A glycine lies in the middle of a strand of the target, offering a partner little but its backbone, with nearby loops presenting tyrosine, leucine and proline. The target is a carboxypeptidase-like regulatory domain-containing protein from Gemmata sp. JC673, and the design is a 72-residue minibinder. All structures and binding effects described here come from computation, not measurement.

Target sequence: MRRYPGRRYSWSMLVGLCAVAGCAPDDVPIPITGAVTFDGQPVGEGVVQFVDEKTGRGAEVRLGADGRYSAELHKGTYNVLVSPPYIEENTGGLPSTKYKKVNNIPNKYHSTATSGLSATVGPDQKVHDFALQRSGPSAPTGPKS

Starting binder: DDLRVAFNILRNNFGYRPYDVPYIRKRKGDTSILELYAKVKDKNGKKLDLYAVFDLKRKGDSRFFEQKLKPQ

Backbone model:
């Protein structure tokens, strides 16, 4: 049933502006959470980085001891990496890329080019878990049986 | 360290590897804005000059960023 315009002002106030300025602001950060595991166990030390290559937006967040993280990300699709903590080294003014050696974050996950991880962030997509798999050489396989 | 974050973004996500010491400044009036002038190699080894702007914000132990890259 029709209501006074003020009673639906979260939606109704935007109706008048939609004809001129656009219907909805899409450009606000969305809080997300998730967990990182390796062989079903929490990865309790490390960094998760999200990068949307189309917009240049992203986040770098530290994992808690329980393997969980929280971040705020604009709506979008992000390439994801998971890395160990960095080791500080001085290389003549250029940042070092050395990581702490760990057994629960295989090397493939240290770069978005090799990780195979992604996250699509939206109003209905606020939980993003990453189950890391043990790295091993995989022979090319035909159709799975 | 904001410079470390910026170089990690360039290297890990775009394949740009600096080969000389960059010129860096924080923007007056907004210290979350880092302007970077860097000589880099792309993933194919081709040298280029890069102007990059990073908006780096902190919340707790997390960093949020927006970046724009302009090859020169």

The binder's first helix meets the target around Tyr86, Pro95 and Thr112, while its fifth strand pairs with the target strand carrying that glycine, Gly58. Each step makes one or more replacements in the parent, the best binder so far.

What do p.Arg4Glu and p.Asn12Phe do in the binder's first helix?

Result: The pair is predicted to diminish binding, and the variant cannot be placed reliably. In the parent, Arg4 lies against target Tyr86 and forms a salt bridge with Glu88, while Asn12 touches target Leu81 and makes backbone hydrogen bonds with Ser111 and Thr112. Either the reversed charge or the bulky ring could be responsible.

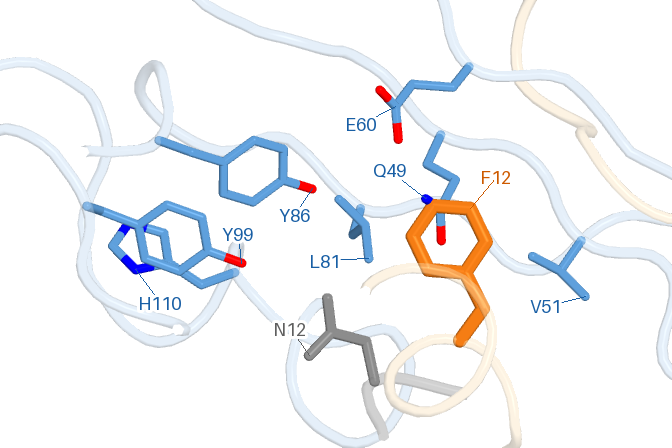
p.Asn12Phe overlaid on the parent's pose near target Leu81, Tyr86 and Tyr99, with the old side chain gray, the new one orange and target residues blue. Each close-up shows one of several predicted models, with close polar atoms joined by dashes; a bond that most other predictions lack is treated as absent in the text.

How does the binder take to p.Asn13Gln with p.Gln67Asn?

Result: Predicted affinity is lower, with no dependable binding arrangement. The parent's helical Asn13 hydrogen-bonds to target Gln49 and Thr112, and its Gln67, on the fifth strand, pairs backbones with target Gly56. Both amides survive but change length, which may upset their fit.

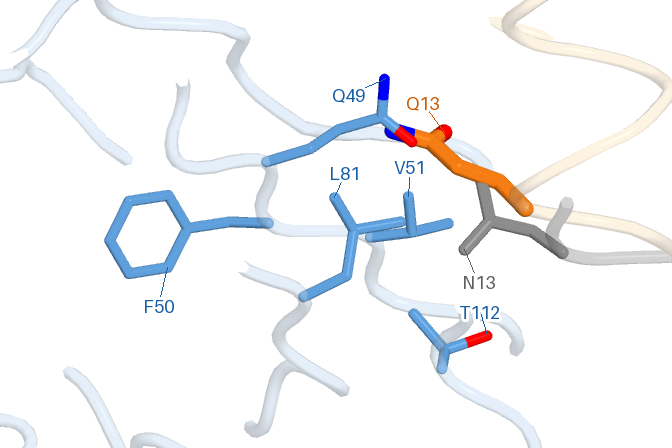
p.Asn13Gln overlaid on the parent's pose, with target Gln49, Val51 and Thr112.

What follows from p.Pro22Leu and p.Glu66Arg?

Result: The modelled interface deteriorates, leaving the binder's position uncertain. Binder Pro22, in a loop, only grazes target Leu94, whereas Glu66 on the fifth strand forms a salt bridge with target Arg57. Facing arginine with arginine plausibly causes repulsion, though losing the proline may also matter.

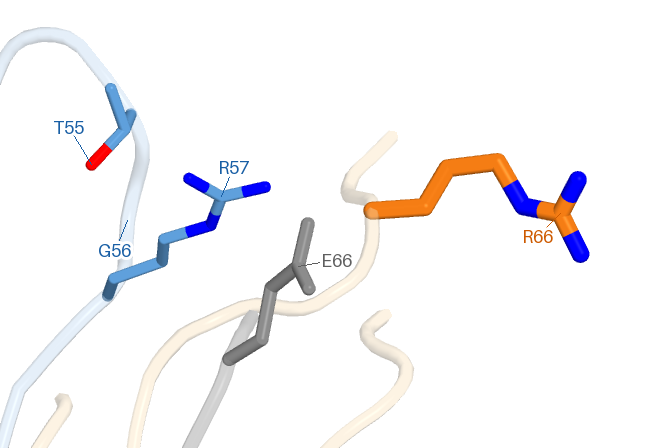
p.Glu66Arg overlaid on the parent's pose, beside target Thr55, Gly56 and Arg57.

What about p.Gln67Glu alone?

Result: This variant is expected to be a weaker binder and has no trustworthy pose. Glutamate could in principle keep Gln67's backbone bond to target Gly56, so the new negative charge is the likely difficulty.

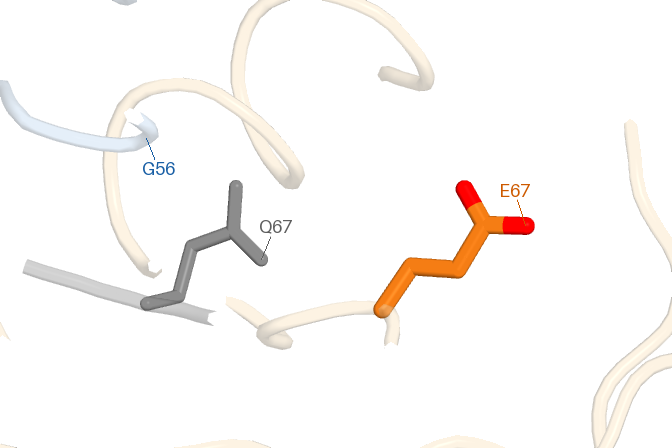
p.Gln67Glu overlaid on the parent's pose, next to target Gly56.

How do p.Arg11Phe and p.Asp61Ala fare?

Result: The modelled interaction gets weaker, and no clear docking emerges. The parent's helical Arg11 rests on target Thr97, and its loop residue Asp61 brushes target Glu60 and Arg62. Both replacements trade charge for hydrophobicity, perhaps a poor match for these polar neighbours.

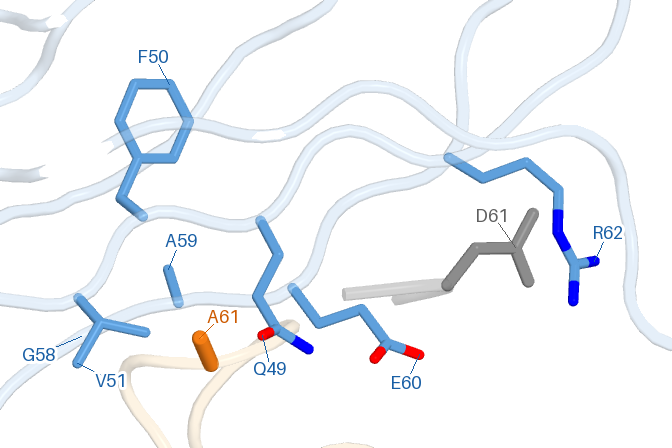
p.Asp61Ala overlaid on the parent's pose, near target Glu60 and Arg62.

What happens with p.Ile9Gln and p.Pro18Tyr?

Result: Predicted affinity is lower, and the placement is unreliable. In the parent, helical Ile9 skims target Gln49, and Pro18 on the first strand skims target Leu94. Such light contacts do not explain the loss.

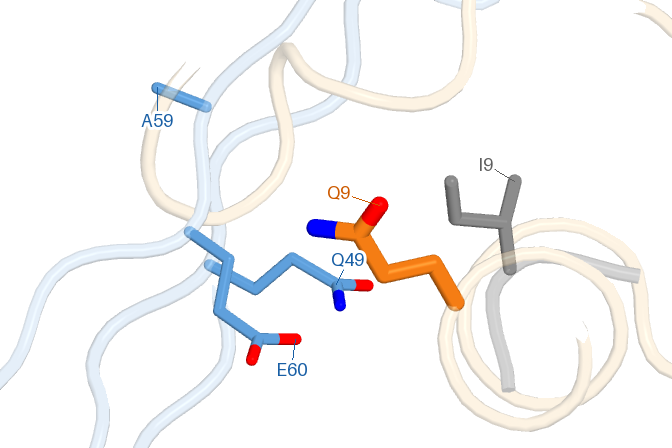
p.Ile9Gln overlaid on the parent's pose, with target Gln49, Ala59 and Glu60.

And p.Pro18Ala by itself?

Result: It is predicted to diminish binding, again without a credible pose. Since both variants lacking binder Pro18 fare worse, its rigid ring may matter more for the binder's shape than for its faint contact with target Leu94.

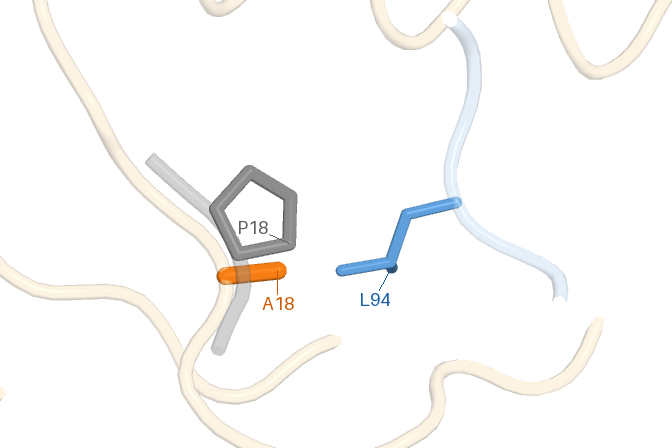
p.Pro18Ala overlaid on the parent's pose, beside target Leu94.

What comes of p.Ile9Val with p.Arg63Tyr?

Result: The modelled interface improves, and this variant becomes the parent. Binder Val9 grazes target Gln49 as isoleucine did, and Tyr63 keeps the fifth strand's backbone bond to target Glu60. Binder Asp61 now leans on target Arg62, while Arg4 loses its salt bridge to target Glu88. Valine and tyrosine add no contacts of their own, so the cause is unclear.

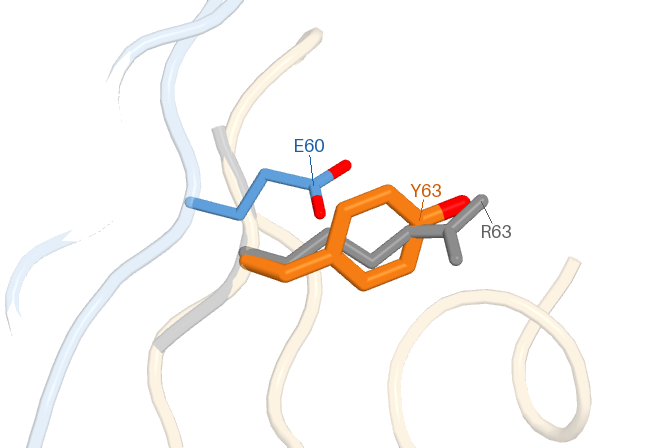
p.Arg63Tyr beside target Glu60.

How does the fifth strand respond to p.Ser62Ala, p.Phe64Tyr and p.Gln67Tyr?

Result: Together they are predicted to boost binding, and all are carried forward. Binder Ala62 nestles against target Val61, which serine hardly reached. Tyr64 keeps phenylalanine's contacts with target Ala59 and Glu72 and adds a hydrogen bond to the Glu72 backbone. Tyr67 stays paired with target Gly56 and also covers Val51.

In the binder's helix, Arg11, Asn12 and Asn13 gain hydrogen bonds to target Thr97, Tyr99 and Gln49 respectively, although binder Asp61 eases off target Arg62. Closer nonpolar contact and extra hydrogen bonds probably help, but no single replacement can take the credit.

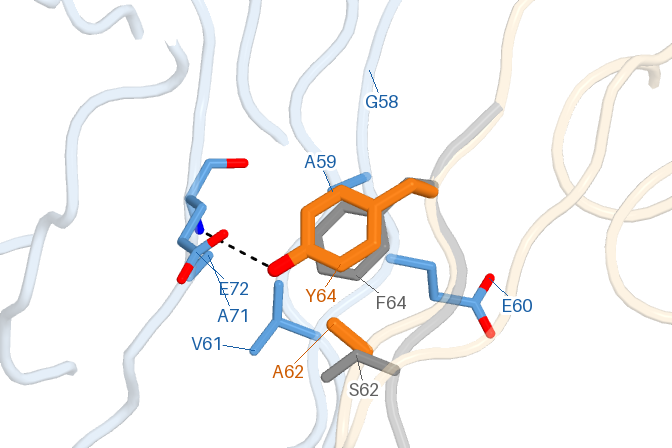
p.Phe64Tyr and p.Ser62Ala, with the old binder overlaid on the new pose, near target Ala59, Val61 and Glu72.

What does p.Asp61Asn do in the loop before that strand?

Result: Predicted affinity is about the same, so the parent stays. Binder Asn61 retains aspartate's backbone bond with target Arg62 and adds another hydrogen bond and closer contact there. Binder Arg11 loses its bond to the target Thr97 backbone, possibly offsetting this.

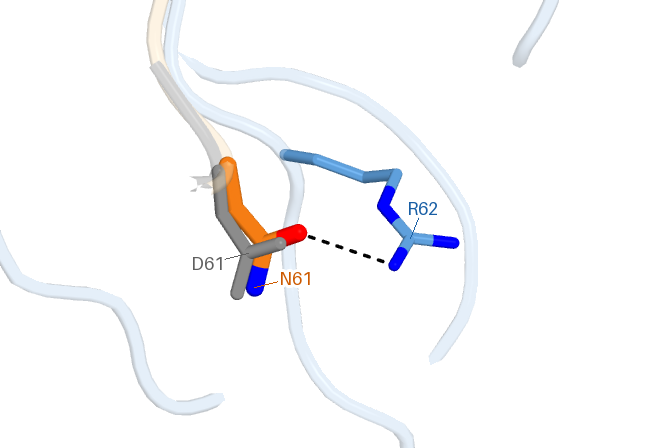
p.Asp61Asn beside target Arg62.

What is the effect of p.Tyr37Asp and p.Leu56Ile, in the binder's third and fourth strands?

Result: The modelled interaction gets stronger, and both are kept. Neither position holds a lasting target contact before or after. However, binder Arg4 now reaches target Pro95 and binder Phe7 reaches target Leu94, suggesting an indirect effect on how the helix sits.

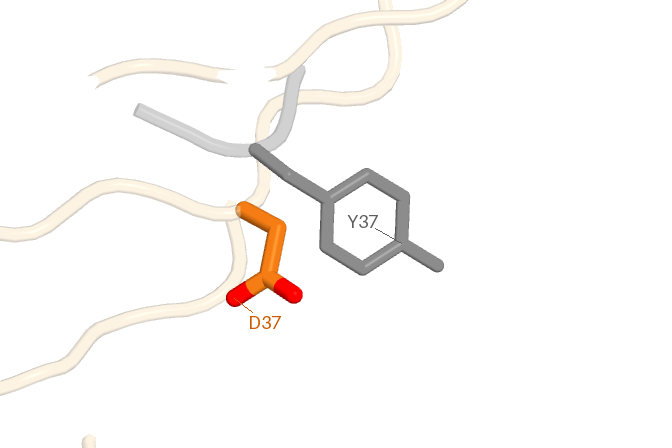
p.Tyr37Asp, with no target residue near enough to show.

How do p.Val9Tyr and p.Phe65Trp play out?

Result: Predicted affinity is much lower. Binder Tyr9 reaches target Val51, where valine only skimmed Gln49. The parent's Phe65 lies across target Gln49, Val51, Arg57, Gly58 and Ala59; tryptophan keeps the backbone bond to Gly58 but exchanges Val51 and Arg57 for Glu60. Binder Asn8, Asn12 and Asp61 lose hydrogen bonds to target Glu60, Thr112 and Arg62, as though the added bulk disturbs both helix and loop.

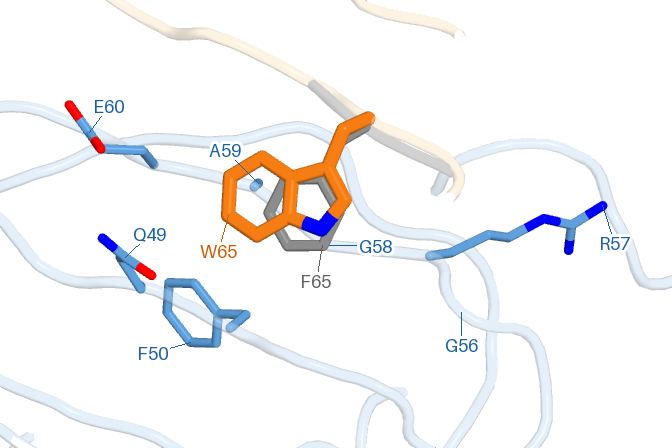
p.Phe65Trp among target Gln49, Arg57, Gly58, Ala59 and Glu60.

What about p.Phe65Val?

Result: The modelled interaction is essentially unchanged, and the parent is retained. Binder Val65 gives up the ring's broad contact but keeps the backbone bond to target Gly58. Valine suits strands well, and the pairing may count for more than the area covered.

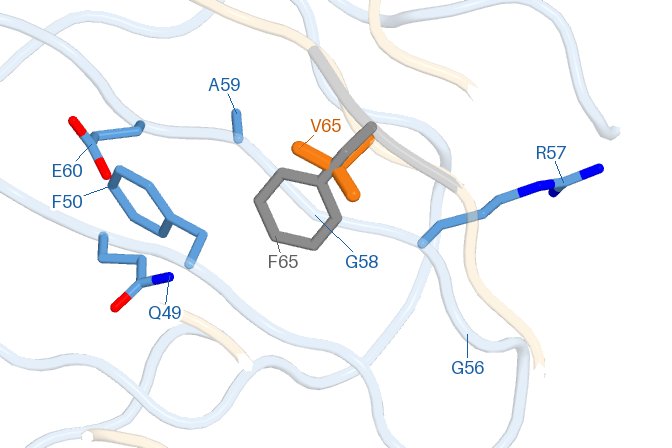
p.Phe65Val near target Gln49, Arg57, Gly58 and Ala59.

What does p.Asp61Asn do in the present parent?

Result: This time it is predicted to boost binding, and it is adopted. Both residues make the same backbone bond with target Arg62, so contacts offer no explanation. The binder now carries Asp37 and Ile56, and the benefit may depend on that background.

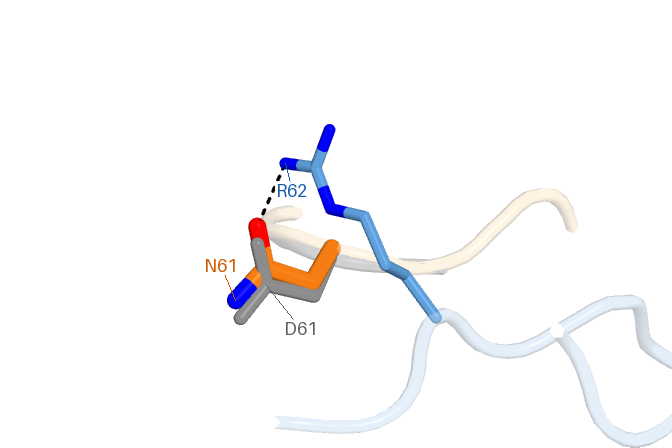
p.Asp61Asn next to target Arg62.

What does p.Asp55Lys bring to the fourth strand?

Result: Predicted affinity holds roughly level, and the replacement is not kept. Neither side chain engages the target consistently, which probably makes the charge reversal tolerable, although binder Asn13 no longer rests against target Glu53.

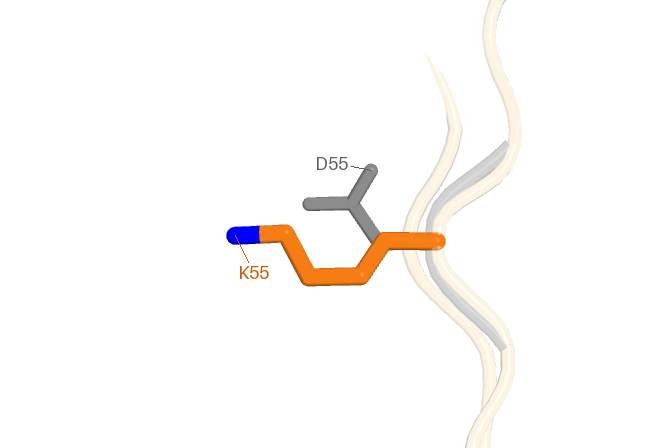
p.Asp55Lys, with no target residue close enough to draw.

What happens with p.Phe14Lys in the first helix and p.Ala38Leu in the third strand?

Result: The variant is expected to be a weaker binder. Neither position contacts the target steadily in either design, yet binder Leu3 and Arg4 leave target Pro95, and binder Asn8 loses its hydrogen bond to target Glu60. Altered packing within the binder may unsettle the helix.

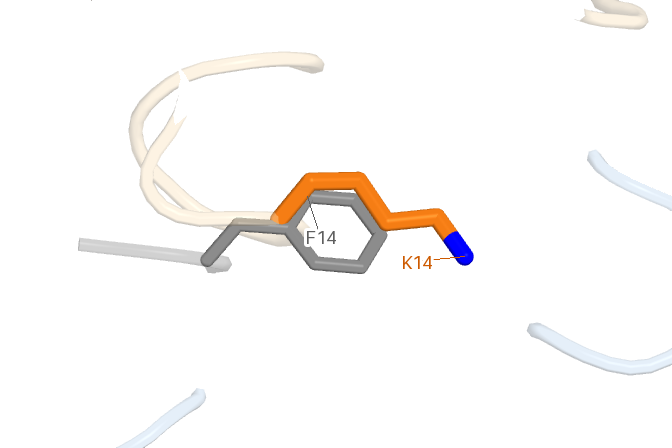
p.Phe14Lys, with no target residue within drawing range.

How does p.Phe65Trp behave on its own?

Result: The modelled interface deteriorates sharply. Tryptophan again stays paired with target Gly58 while leaving Val51 and Arg57 for Glu60. Binder Arg11 gains contact with target Tyr99, but binder Leu3 and Arg4 lose target Pro95, and the bond from binder Asn8 to target Glu60 breaks. Since valine is tolerated, the larger ring's intrusion is a likelier cause than the loss of phenylalanine's contacts.

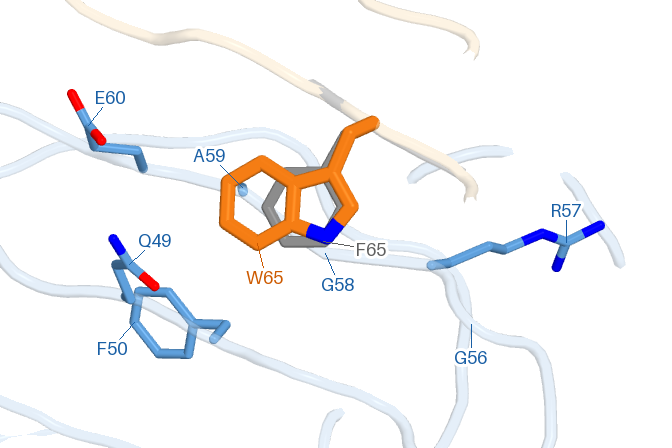
p.Phe65Trp with target Gln49, Gly58, Ala59 and Glu60.

What results from p.Phe7Tyr, p.Lys59Pro and p.Phe65Arg?

Result: The modelled interaction gets far weaker, and the binder shifts. Its Tyr7 merely brushes target Pro95, where phenylalanine covered Leu94 and Pro95. Pro59, in the fourth strand, loses lysine's salt bridge to target Glu72. Arg65 abandons target Gly58 and only grazes Arg57, a like charge.

Binder Arg58 takes over the salt bridge, and binder Asn61 and Ala62 find target Val61 and Glu60, but binder Asn12 and Asn13 lose hydrogen bonds to target Ser111, Thr112 and Glu53. The blame cannot be apportioned among the replacements.

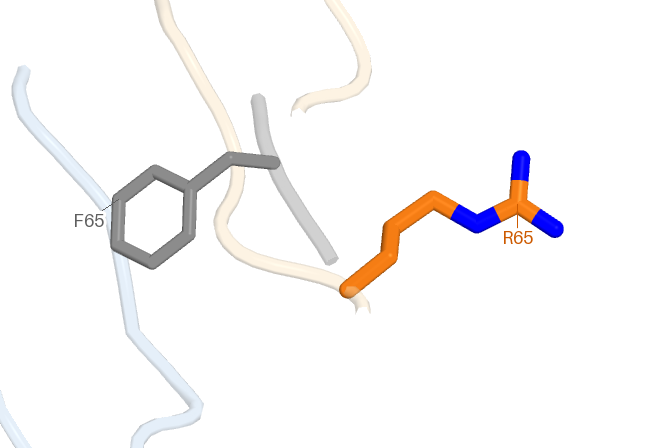
p.Phe65Arg, with the old binder overlaid on the new pose and no target residue near enough to show.

The best design overall carries p.Ile9Val, p.Tyr37Asp, p.Leu56Ile, p.Asp61Asn, p.Ser62Ala, p.Arg63Tyr, p.Phe64Tyr and p.Gln67Tyr. It is expected to be a far stronger binder than the starting design, and its interface is modelled with confidence.

Final binder: DDLRVAFNVLRNNFGYRPYDVPYIRKRKGDTSILELDAKVKDKNGKKLDLYAVFDIKRKGNAYYFEYKLKPQ

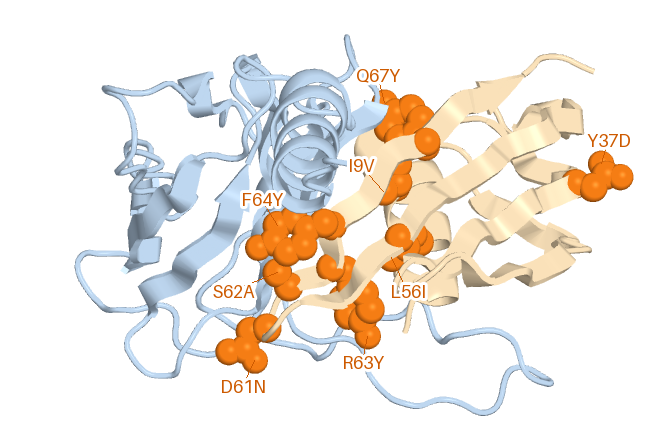
The whole final complex, with the target pale blue, the binder pale orange and side chains that differ from the start as orange spheres.

So what does this target want? The predictions favor a binder strand whose positions 63, 65 and 67 pair with the backbone of target Glu60, Gly58 and Gly56. Phenylalanine or valine suits binder position 65. Alanine at 62 and tyrosine at 64 and 67 are favored as a group, meeting target Val61, Glu72 and Val51. The best design also has binder Lys59 opposite target Glu72, Glu66 beside target Arg57, and neutral Asn61 at target Arg62.

On the helix, the favored arrangement puts binder Leu3, Arg4 and Phe7 against the target's Leu94 and Pro95 patch. Short amides at binder positions 8, 12 and 13 supply hydrogen bonds to target Glu53, Glu60, Tyr86, Tyr99 and Thr112.

The predictions most clearly disfavor tryptophan at binder position 65 and, in the starting design, glutamate at 67 or alanine in place of Pro18. With less certainty, because they come only in combination, they also argue against arginine at binder position 65 or 66, larger side chains at 12 and 13, and changes to Phe14 or Ala38 that may disturb the helix.